# Nanobody variants against an Actinomycetes carrier domain-containing protein

The target is a carrier domain-containing protein from Actinomycetes, possibly just one domain of it.

Target sequence: MSDVLEQKIDGILKEVAELPESFEILGEQNLRSDLGIDSLSMIDLVMHVENKLDINIDEESVGNFATVADLQRHVRELVANPVS

Starting nanobody, numbered sequentially rather than by an antibody scheme: EVQLVESGGGLVQPGGSLTLSCAASGSIGRIYVMAWYRQAPGKKRELVAEILLSSSTDYMDSVKGRFTISRDNAKNSVYLQMNSLRAEDTAVYYCAAGIRLPGGSYTVHWGQGTLVTVSS

Predicted complex (target, then binder):
């Protein structure tokens, strides 16, 4: 069930973006324009996601994250296929 | 380790100018973003300006046209030219950088801050 994974990602997003816990994270939201995640905060976000989930996100992938869904999809792929 | 060292703060009259500098040193792989933030007493820290590795820049609305951020990638340095300073610009200014270490980890680093006081 990916709901637990989404909850972890949503929690990190709220922490990094300094959003209230009551804020509803939606996949279509833009990380910068809707959540206020500036470029430094994007690096901080990736750092926290890598540490909490014990994954490696390459720099090319980081450049392609525009929406919450982009991030969630990439993380799910990494967790599902950790070695191959 | 990575260290950020700011300089250039001080006391200036309204309408005056200052240049802030920040140099990153240590085991730096790649600096994706360098930025200036500021925090006035009793207020939340706010992004003033950022500059990406691509040289793309962004500014908070109240400083557009007055402040200019630039970077020197060879020196791992970032600068903030502040013109037409106002009393509301009084704050501690912090340099920050988002980097990828040579081992591949992403990290964020902050300087200790430099005080800018705009007072007649």
């Amino acid at each position: 069930m990916s709901d637990v994974l989404e909850q972890k990602i949503d929690g990190i997003l709220k922490e990094v973006a300094e959003l209230p816990e009551s804020f509803e994270i939606l996949g279509e939201q833009n990380l910068r324009s809707d959540l206020g995640i500036d470029s430094l905060s994007m690096i901080d976000l990736v750092m926290h996601v890598e540490n909490k989930l014990d994954i490696n996100i390459d720099e090319e992938s980081v450049g392609n994250f525009a929406t919450v869904a982009d991030l969630q999809r990439h993380v799910r792929e990494l967790v599902a296929n950790p070695v191959s | 380790e990575v260290q950020l060292v700011e300089s250039g703060g001080g006391l200036v009259q309204p309408g005056g100018s200052l240049t802030l500098s920040c140099a990153a040193s240590g085991s730096i792989g790649r600096i994706y973003v360098m930025a200036w933030y500021r925090q006035a007493p009793g207020k939340k820290r706010e992004l003033v300006a950022e500059i990406l590795l691509s040289s793309s820049t962004d500014y908070m609305d109240s400083v557009k046209g007055r402040f200019t951020i630039s970077r020197d990638n060879a020196k791992n340095s970032v600068y903030l030219q502040m013109n037409s300073l106002r009393a509301e610009d009084t704050a501690v200014y912090y340099c920050a950088a988002g980097i990828r270490l040579p081992g591949g980890s992403y990290t964020v680093h902050w300087g200790q801050g430099t005080l800018v006081t705009v007072s007649s």

All structures and binding effects here are computational predictions, not experimental measurements.

## p.Ser105Gly + p.Thr107Ser

Problem: In the binder's CDR3, Ser105 has no stable target contact, and Thr107 grazes target Ile43 and Met47. Does p.Ser105Gly + p.Thr107Ser make the binder stick better?

Solution: Yes, predicted binding improves, and this variant becomes the parent sequence. Gly105 brushes target Glu50, Ser107 keeps the same light contacts, and binder Arg100 moves its salt bridge from target Glu59 to Glu50. Smaller residues may let the loop resettle, though neither substitution can be credited alone.

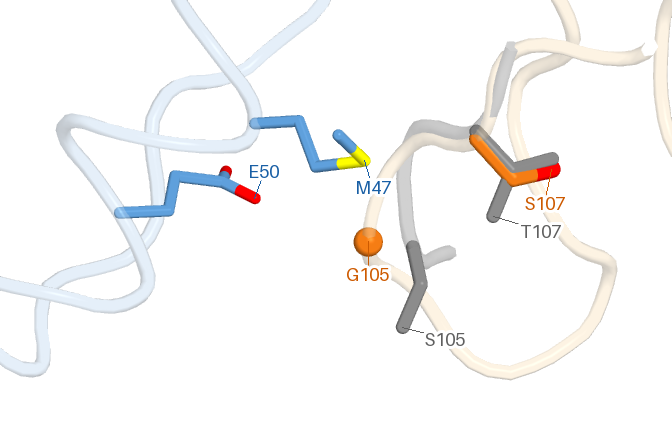
Substitutions p.Ser105Gly + p.Thr107Ser near target Met47 and Glu50, with old side chains gray, new ones orange and target residues blue. Dashes in these pictures mark polar contacts in a single prediction; the text follows the consensus of the predictions, so the two can differ.

## p.Val33Phe

Problem: Binder Val33, in CDR1, rests against target Ser39 and Leu40. Does p.Val33Phe tend to improve or spoil binding?

Solution: It tends to spoil predicted binding and is dropped. Phe33 adds target Ile43 and binder Tyr32 reaches target Val62, but binder Tyr37 loses its hydrogen bond to target Asp38, and binder Ala96 and Tyr106 lose some packing. The ring may push neighboring contacts apart.

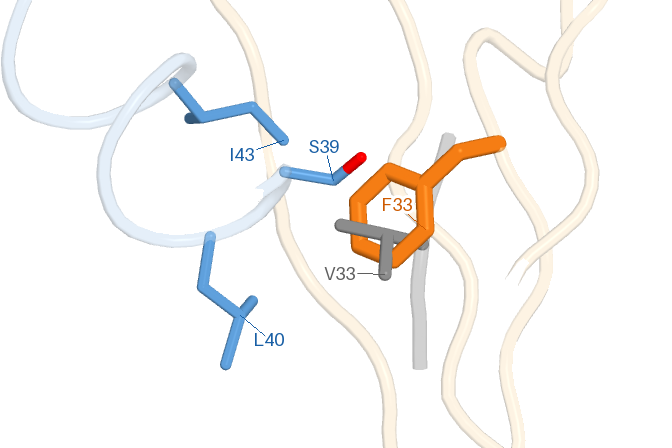
Substitution p.Val33Phe with target Ser39, Leu40 and Ile43.

## p.Glu50Tyr

Problem: The binder's own Glu50, in CDR2, hydrogen-bonds to the side chain and backbone of target Ser39. What would you expect from p.Glu50Tyr?

Solution: Expect much weaker binding, so the parent sequence stands. No reliable bound pose emerges. A bulky phenol probably cannot reproduce the carboxylate's hydrogen bonds.

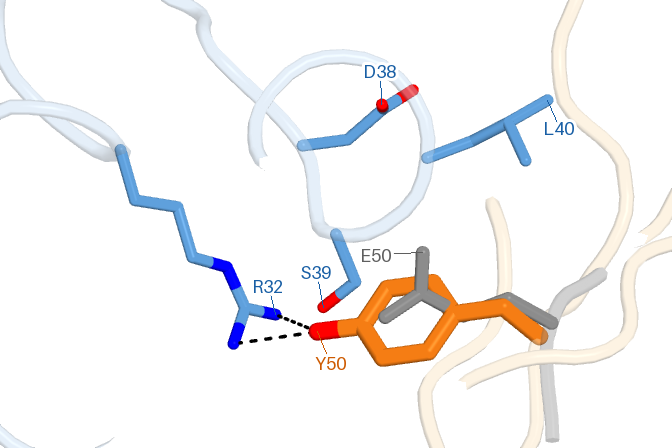
Substitution p.Glu50Tyr with target Arg32, Asp38, Ser39 and Leu40.

## p.Leu52Val + p.Gly98Val

Problem: Binder Leu52 (CDR2) lightly touches target Ser39, while binder Gly98 (CDR3) skims target Leu40 and Ile43. Give a verdict on p.Leu52Val + p.Gly98Val: tighter, looser or the same?

Solution: Far looser, by prediction, and neither is kept. The complex cannot be modelled with confidence. Valine may crowd the target where glycine leaves room, but the two effects are not separated.

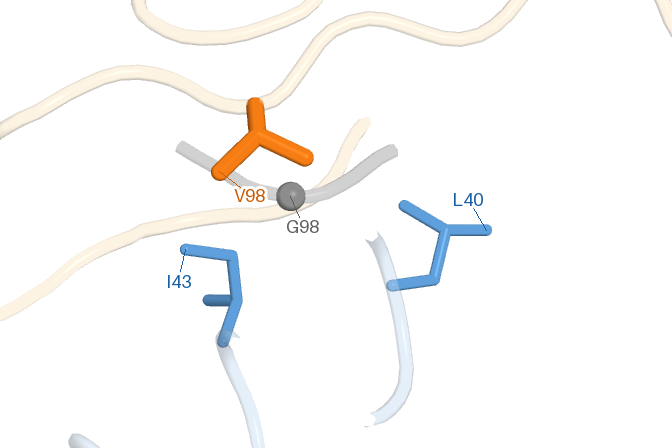
Substitution p.Gly98Val with target Leu40 and Ile43.

## p.Glu50Gln

Problem: An amide replaces the carboxylate that binder Glu50 offers to target Ser39. Quick question: does p.Glu50Gln help binding?

Solution: No, computed binding is far worse, with no dependable pose, so Glu50 stays. Glutamine is nearly the same size, which suggests that this site needs the negative charge or a pair of acceptor oxygens.

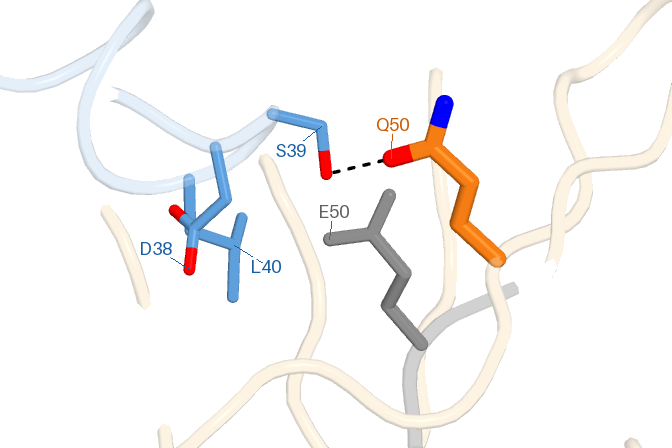
Substitution p.Glu50Gln with target Asp38, Ser39 and Leu40.

## p.Gly104Pro + p.Val108Ile

Problem: In the binder's CDR3, Gly104 has no lasting target contact, while Val108 sits against target Leu40, Ile43 and Asp44. In your view, does p.Gly104Pro + p.Val108Ile improve the grip?

Solution: No, it makes predicted binding worse, and both are set aside. Pro104 grazes target Asn56 and Ile108 adds target Met47, but binder Ala96 comes away from target Leu40. Either a stiffer loop or the larger side chain could be responsible.

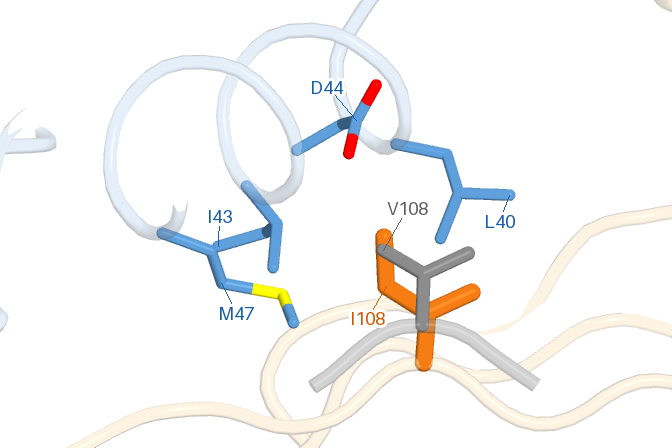
Substitution p.Val108Ile with target Leu40, Ile43, Asp44 and Met47.

## p.Ser56Gly

Problem: Binder Ser56, in CDR2, makes no consistent contact with the target. Could you say whether p.Ser56Gly tends to help or harm binding?

Solution: It tends to harm modelled binding, so Ser56 remains. Gly56 also finds no partner, while binder Asp58 gains packing against target Arg32. These contacts do not explain the loss.

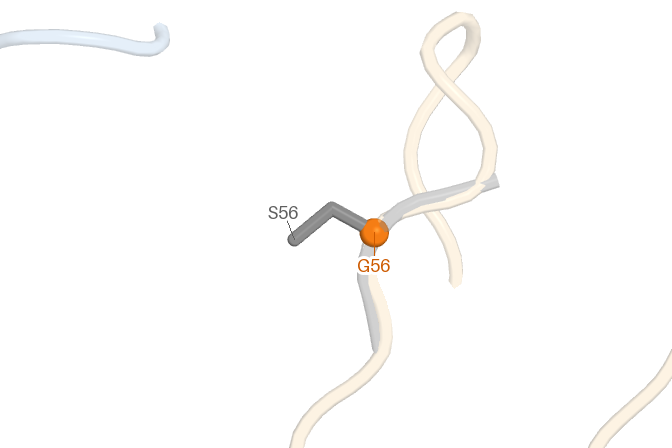
Substitution p.Ser56Gly, with the old binder laid onto the new pose and no target residue near enough to draw.

## p.Tyr106Val

Problem: Binder Tyr106, in CDR3, lies against the target's helical Ile43, Val46, Met47 and Glu50, and hydrogen-bonds to the backbone of target Ile57 and Glu59. What would you expect from p.Tyr106Val?

Solution: Expect far weaker binding. The variant has no trustworthy pose and is discarded. Valine is hydrophobic, but it lacks a hydroxyl and is probably too short to cover this surface.

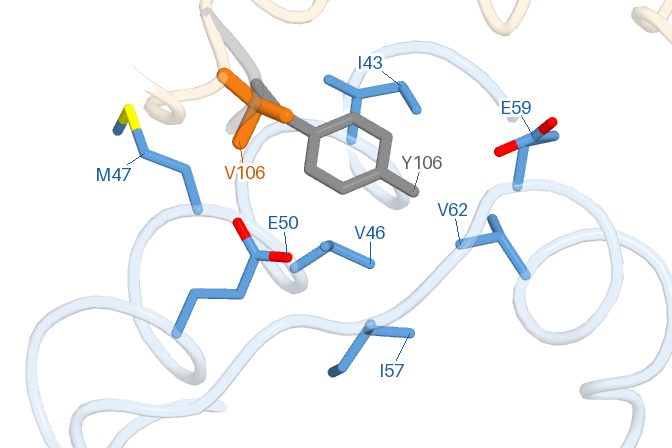
Substitution p.Tyr106Val with target Ile43, Val46, Met47, Glu50, Ile57, Glu59 and Val62.

## p.Asp58Phe

Problem: Binder Asp58, in CDR2, pairs with target Arg32 in the starting design but has no steady partner in the parent sequence. Is binding tighter, looser or the same with p.Asp58Phe?

Solution: Much looser in the prediction, so Asp58 is retained. The binder cannot be placed reliably. Removing a negative charge near target Arg32 may matter, though the parent's contacts do not account for so large a drop.

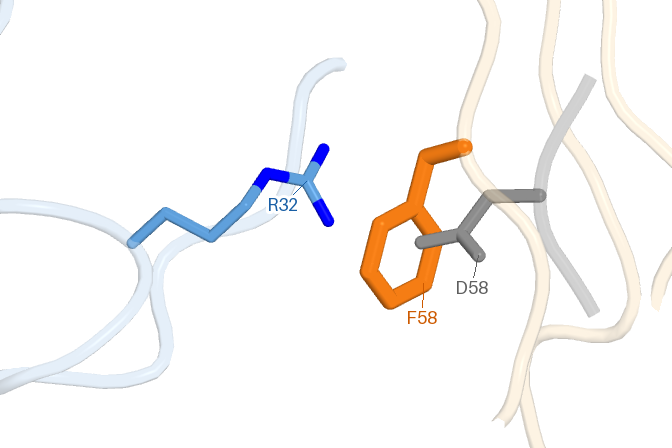
Substitution p.Asp58Phe with target Arg32.

## p.Ala97Tyr

Problem: Binder Ala97, early in CDR3, only just reaches target Leu40. Does p.Ala97Tyr make the nanobody bind better?

Solution: No, it is predicted to bind far worse and is not kept. No convincing complex forms, perhaps because the base of the loop has no room for a ring.

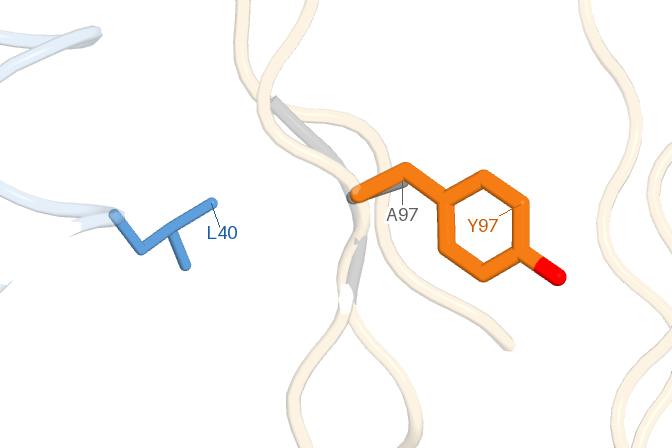
The p.Ala97Tyr variant laid onto the earlier design's pose, with target Leu40.

## p.Arg100Lys + p.Tyr106Arg

Problem: In CDR3, binder Arg100 forms a salt bridge with target Glu50 and hydrogen-bonds to target Asn56 and the Ile57 backbone. Binder Tyr106 covers the helical patch around target Val46 and bonds to nearby target backbone. Does p.Arg100Lys + p.Tyr106Arg make the binder stick better?

Solution: No, predicted binding falls sharply, and the parent sequence is unchanged. The pose is uncertain. Losing the aromatic ring is a plausible cause, given p.Tyr106Val, although the lysine may contribute.

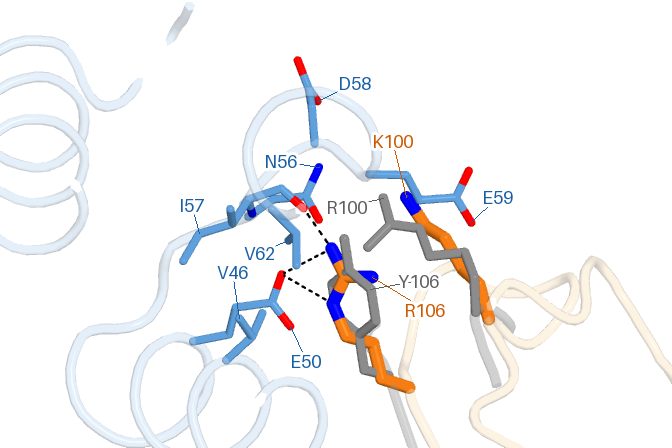
Substitutions p.Arg100Lys + p.Tyr106Arg with target residues including Val46, Glu50, Asn56, Ile57 and Glu59.

## p.Arg100Tyr

Problem: Binder Arg100 makes polar contacts with target Glu50, Asn56 and Ile57. Does p.Arg100Tyr tend to improve or spoil binding?

Solution: It tends to improve computed binding and joins the parent sequence. Tyr100 settles against target Ile43 and Glu59, and binder Tyr106 gains packing with target Ile57. Aromatic packing may be worth more here than a salt bridge that has to compete with water.

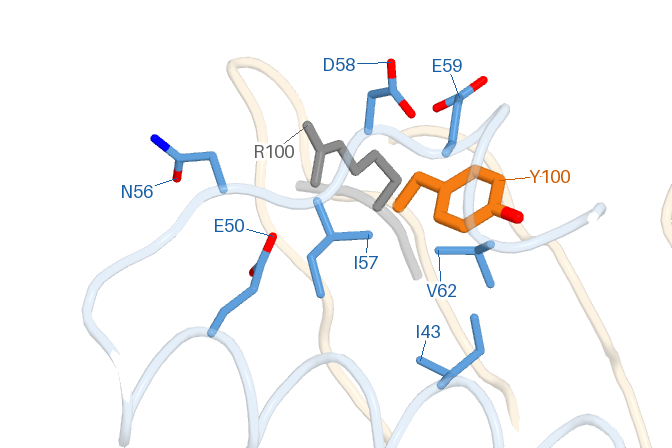
Substitution p.Arg100Tyr with target residues including Ile43, Glu50, Asn56, Ile57 and Glu59.

## p.Gly98Val + p.Val108Glu

Problem: In CDR3, binder Gly98 brushes target Leu40 and Ile43, while binder Val108 presses on both and on target Asp44. What would you expect from p.Gly98Val + p.Val108Glu?

Solution: Expect much weaker binding, and neither is carried forward. No credible pose is found. Glutamate would put a charge beside hydrophobic residues and another acid, and Val98 may crowd the site, so either could be at fault.

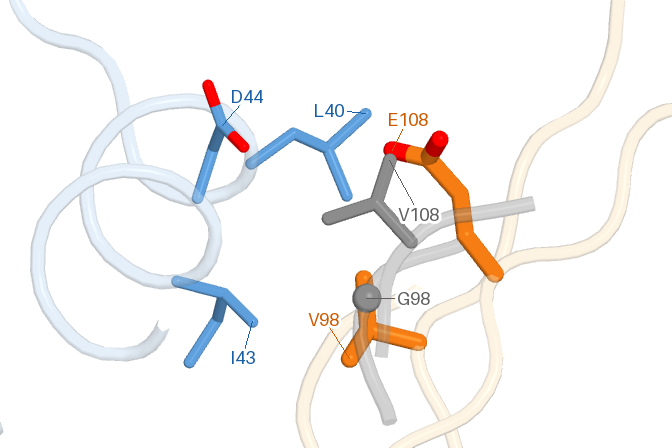
Substitutions p.Gly98Val + p.Val108Glu with target Leu40, Ile43 and Asp44.

## p.Asp58Phe in the Tyr100 background

Problem: In the current parent sequence, binder Asp58 forms a salt bridge with target Arg32. Give a verdict on p.Asp58Phe here: tighter, looser or the same?

Solution: Looser, as modelled, so Asp58 stays. Phe58 leans against target Arg32 but cannot form a salt bridge. The losses in both backgrounds suggest that an acid suits this position better than a ring.

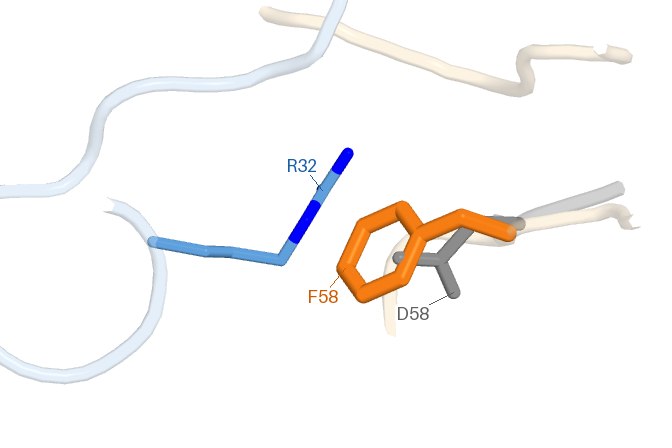
Substitution p.Asp58Phe beside target Arg32.

## p.Tyr32Leu

Problem: Binder Tyr32, in CDR1, rests on target Ile43. Quick question: does p.Tyr32Leu give better binding?

Solution: Yes, predicted binding goes up, and Leu32 enters the parent sequence. It contacts both Ile43 and Glu59 of the target. Binder Tyr100 loses its packing with target Glu59, as does binder Tyr106 with target Ile57, but binder Glu50 no longer sits close to the like-charged target Asp38. The smaller side chain may allow a better fit with less repulsion.

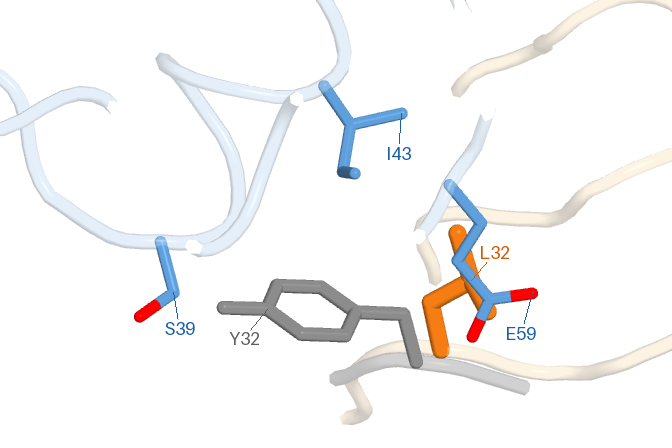
Substitution p.Tyr32Leu with target Ser39, Ile43 and Glu59.

## p.Ser55Gly

Problem: Binder Ser55, in CDR2, has no regular partner on the target. In your view, does p.Ser55Gly strengthen binding?

Solution: No, predicted binding stays roughly where it is, and the parent sequence is kept. Gly55 makes no steady contact either, consistent with a position outside the interface.

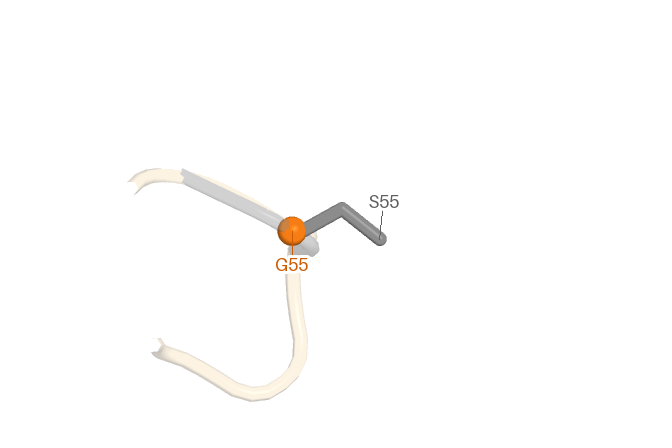
Substitution p.Ser55Gly, with no target residue close enough to draw.

## p.Gly98Phe

Problem: Binder Gly98, in CDR3, makes only glancing contact with target Leu40 and Ile43. Does p.Gly98Phe tend to improve or spoil binding?

Solution: It is predicted to spoil binding badly, so Gly98 remains. No reliable complex emerges. Together with both Val98 variants, this single substitution suggests that there is little room for a side chain here.

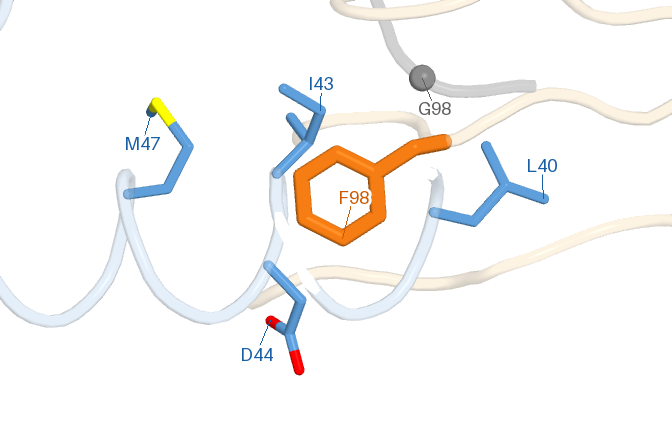
Substitution p.Gly98Phe with target Leu40, Ile43, Asp44 and Met47.

## The resulting design and what the target favors

The best design carries p.Tyr32Leu + p.Arg100Tyr + p.Ser105Gly + p.Thr107Ser. It is predicted to bind far better than the start, with a confidently modelled interface.

Final sequence: EVQLVESGGGLVQPGGSLTLSCAASGSIGRILVMAWYRQAPGKKRELVAEILLSSSTDYMDSVKGRFTISRDNAKNSVYLQMNSLRAEDTAVYYCAAGIYLPGGGYSVHWGQGTLVTVSS

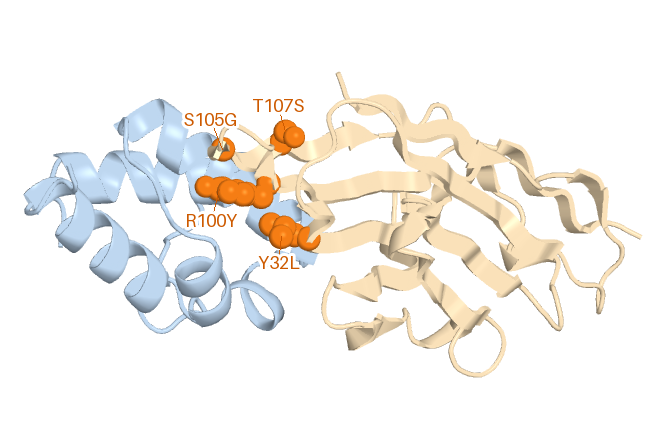
The whole final complex, with the target pale blue, the binder pale orange and side chains that differ from the start as orange spheres.

The predictions favor compact hydrophobic side chains around target Leu40 and Ile43: binder Leu32, Val33, Ala96 and Val108, backed by framework Tyr37 and Trp110. They favor tyrosine at binder position 106, where it combines helix packing with hydrogen bonds to target backbone. Tyrosine also outperforms arginine at binder position 100, although its contacts are not prominent in the final complex, and binder Gly105 and Ser107 are favored as a pair.

Among the polar contacts, the predictions favor acids at binder positions 50 and 58. Both pair with target Arg32, and binder Glu50 also holds target Ser39. Binder Tyr37 hydrogen-bonds to target Asp38, and binder Arg30 pairs with target Glu59.

The predictions argue against bulky rings at binder positions 33, 97 and 98, against glycine at 56, and against giving up binder Glu50, Asp58 or Tyr106. Isoleucine and glutamate at binder position 108 also look unfavorable, though each appears only alongside another substitution.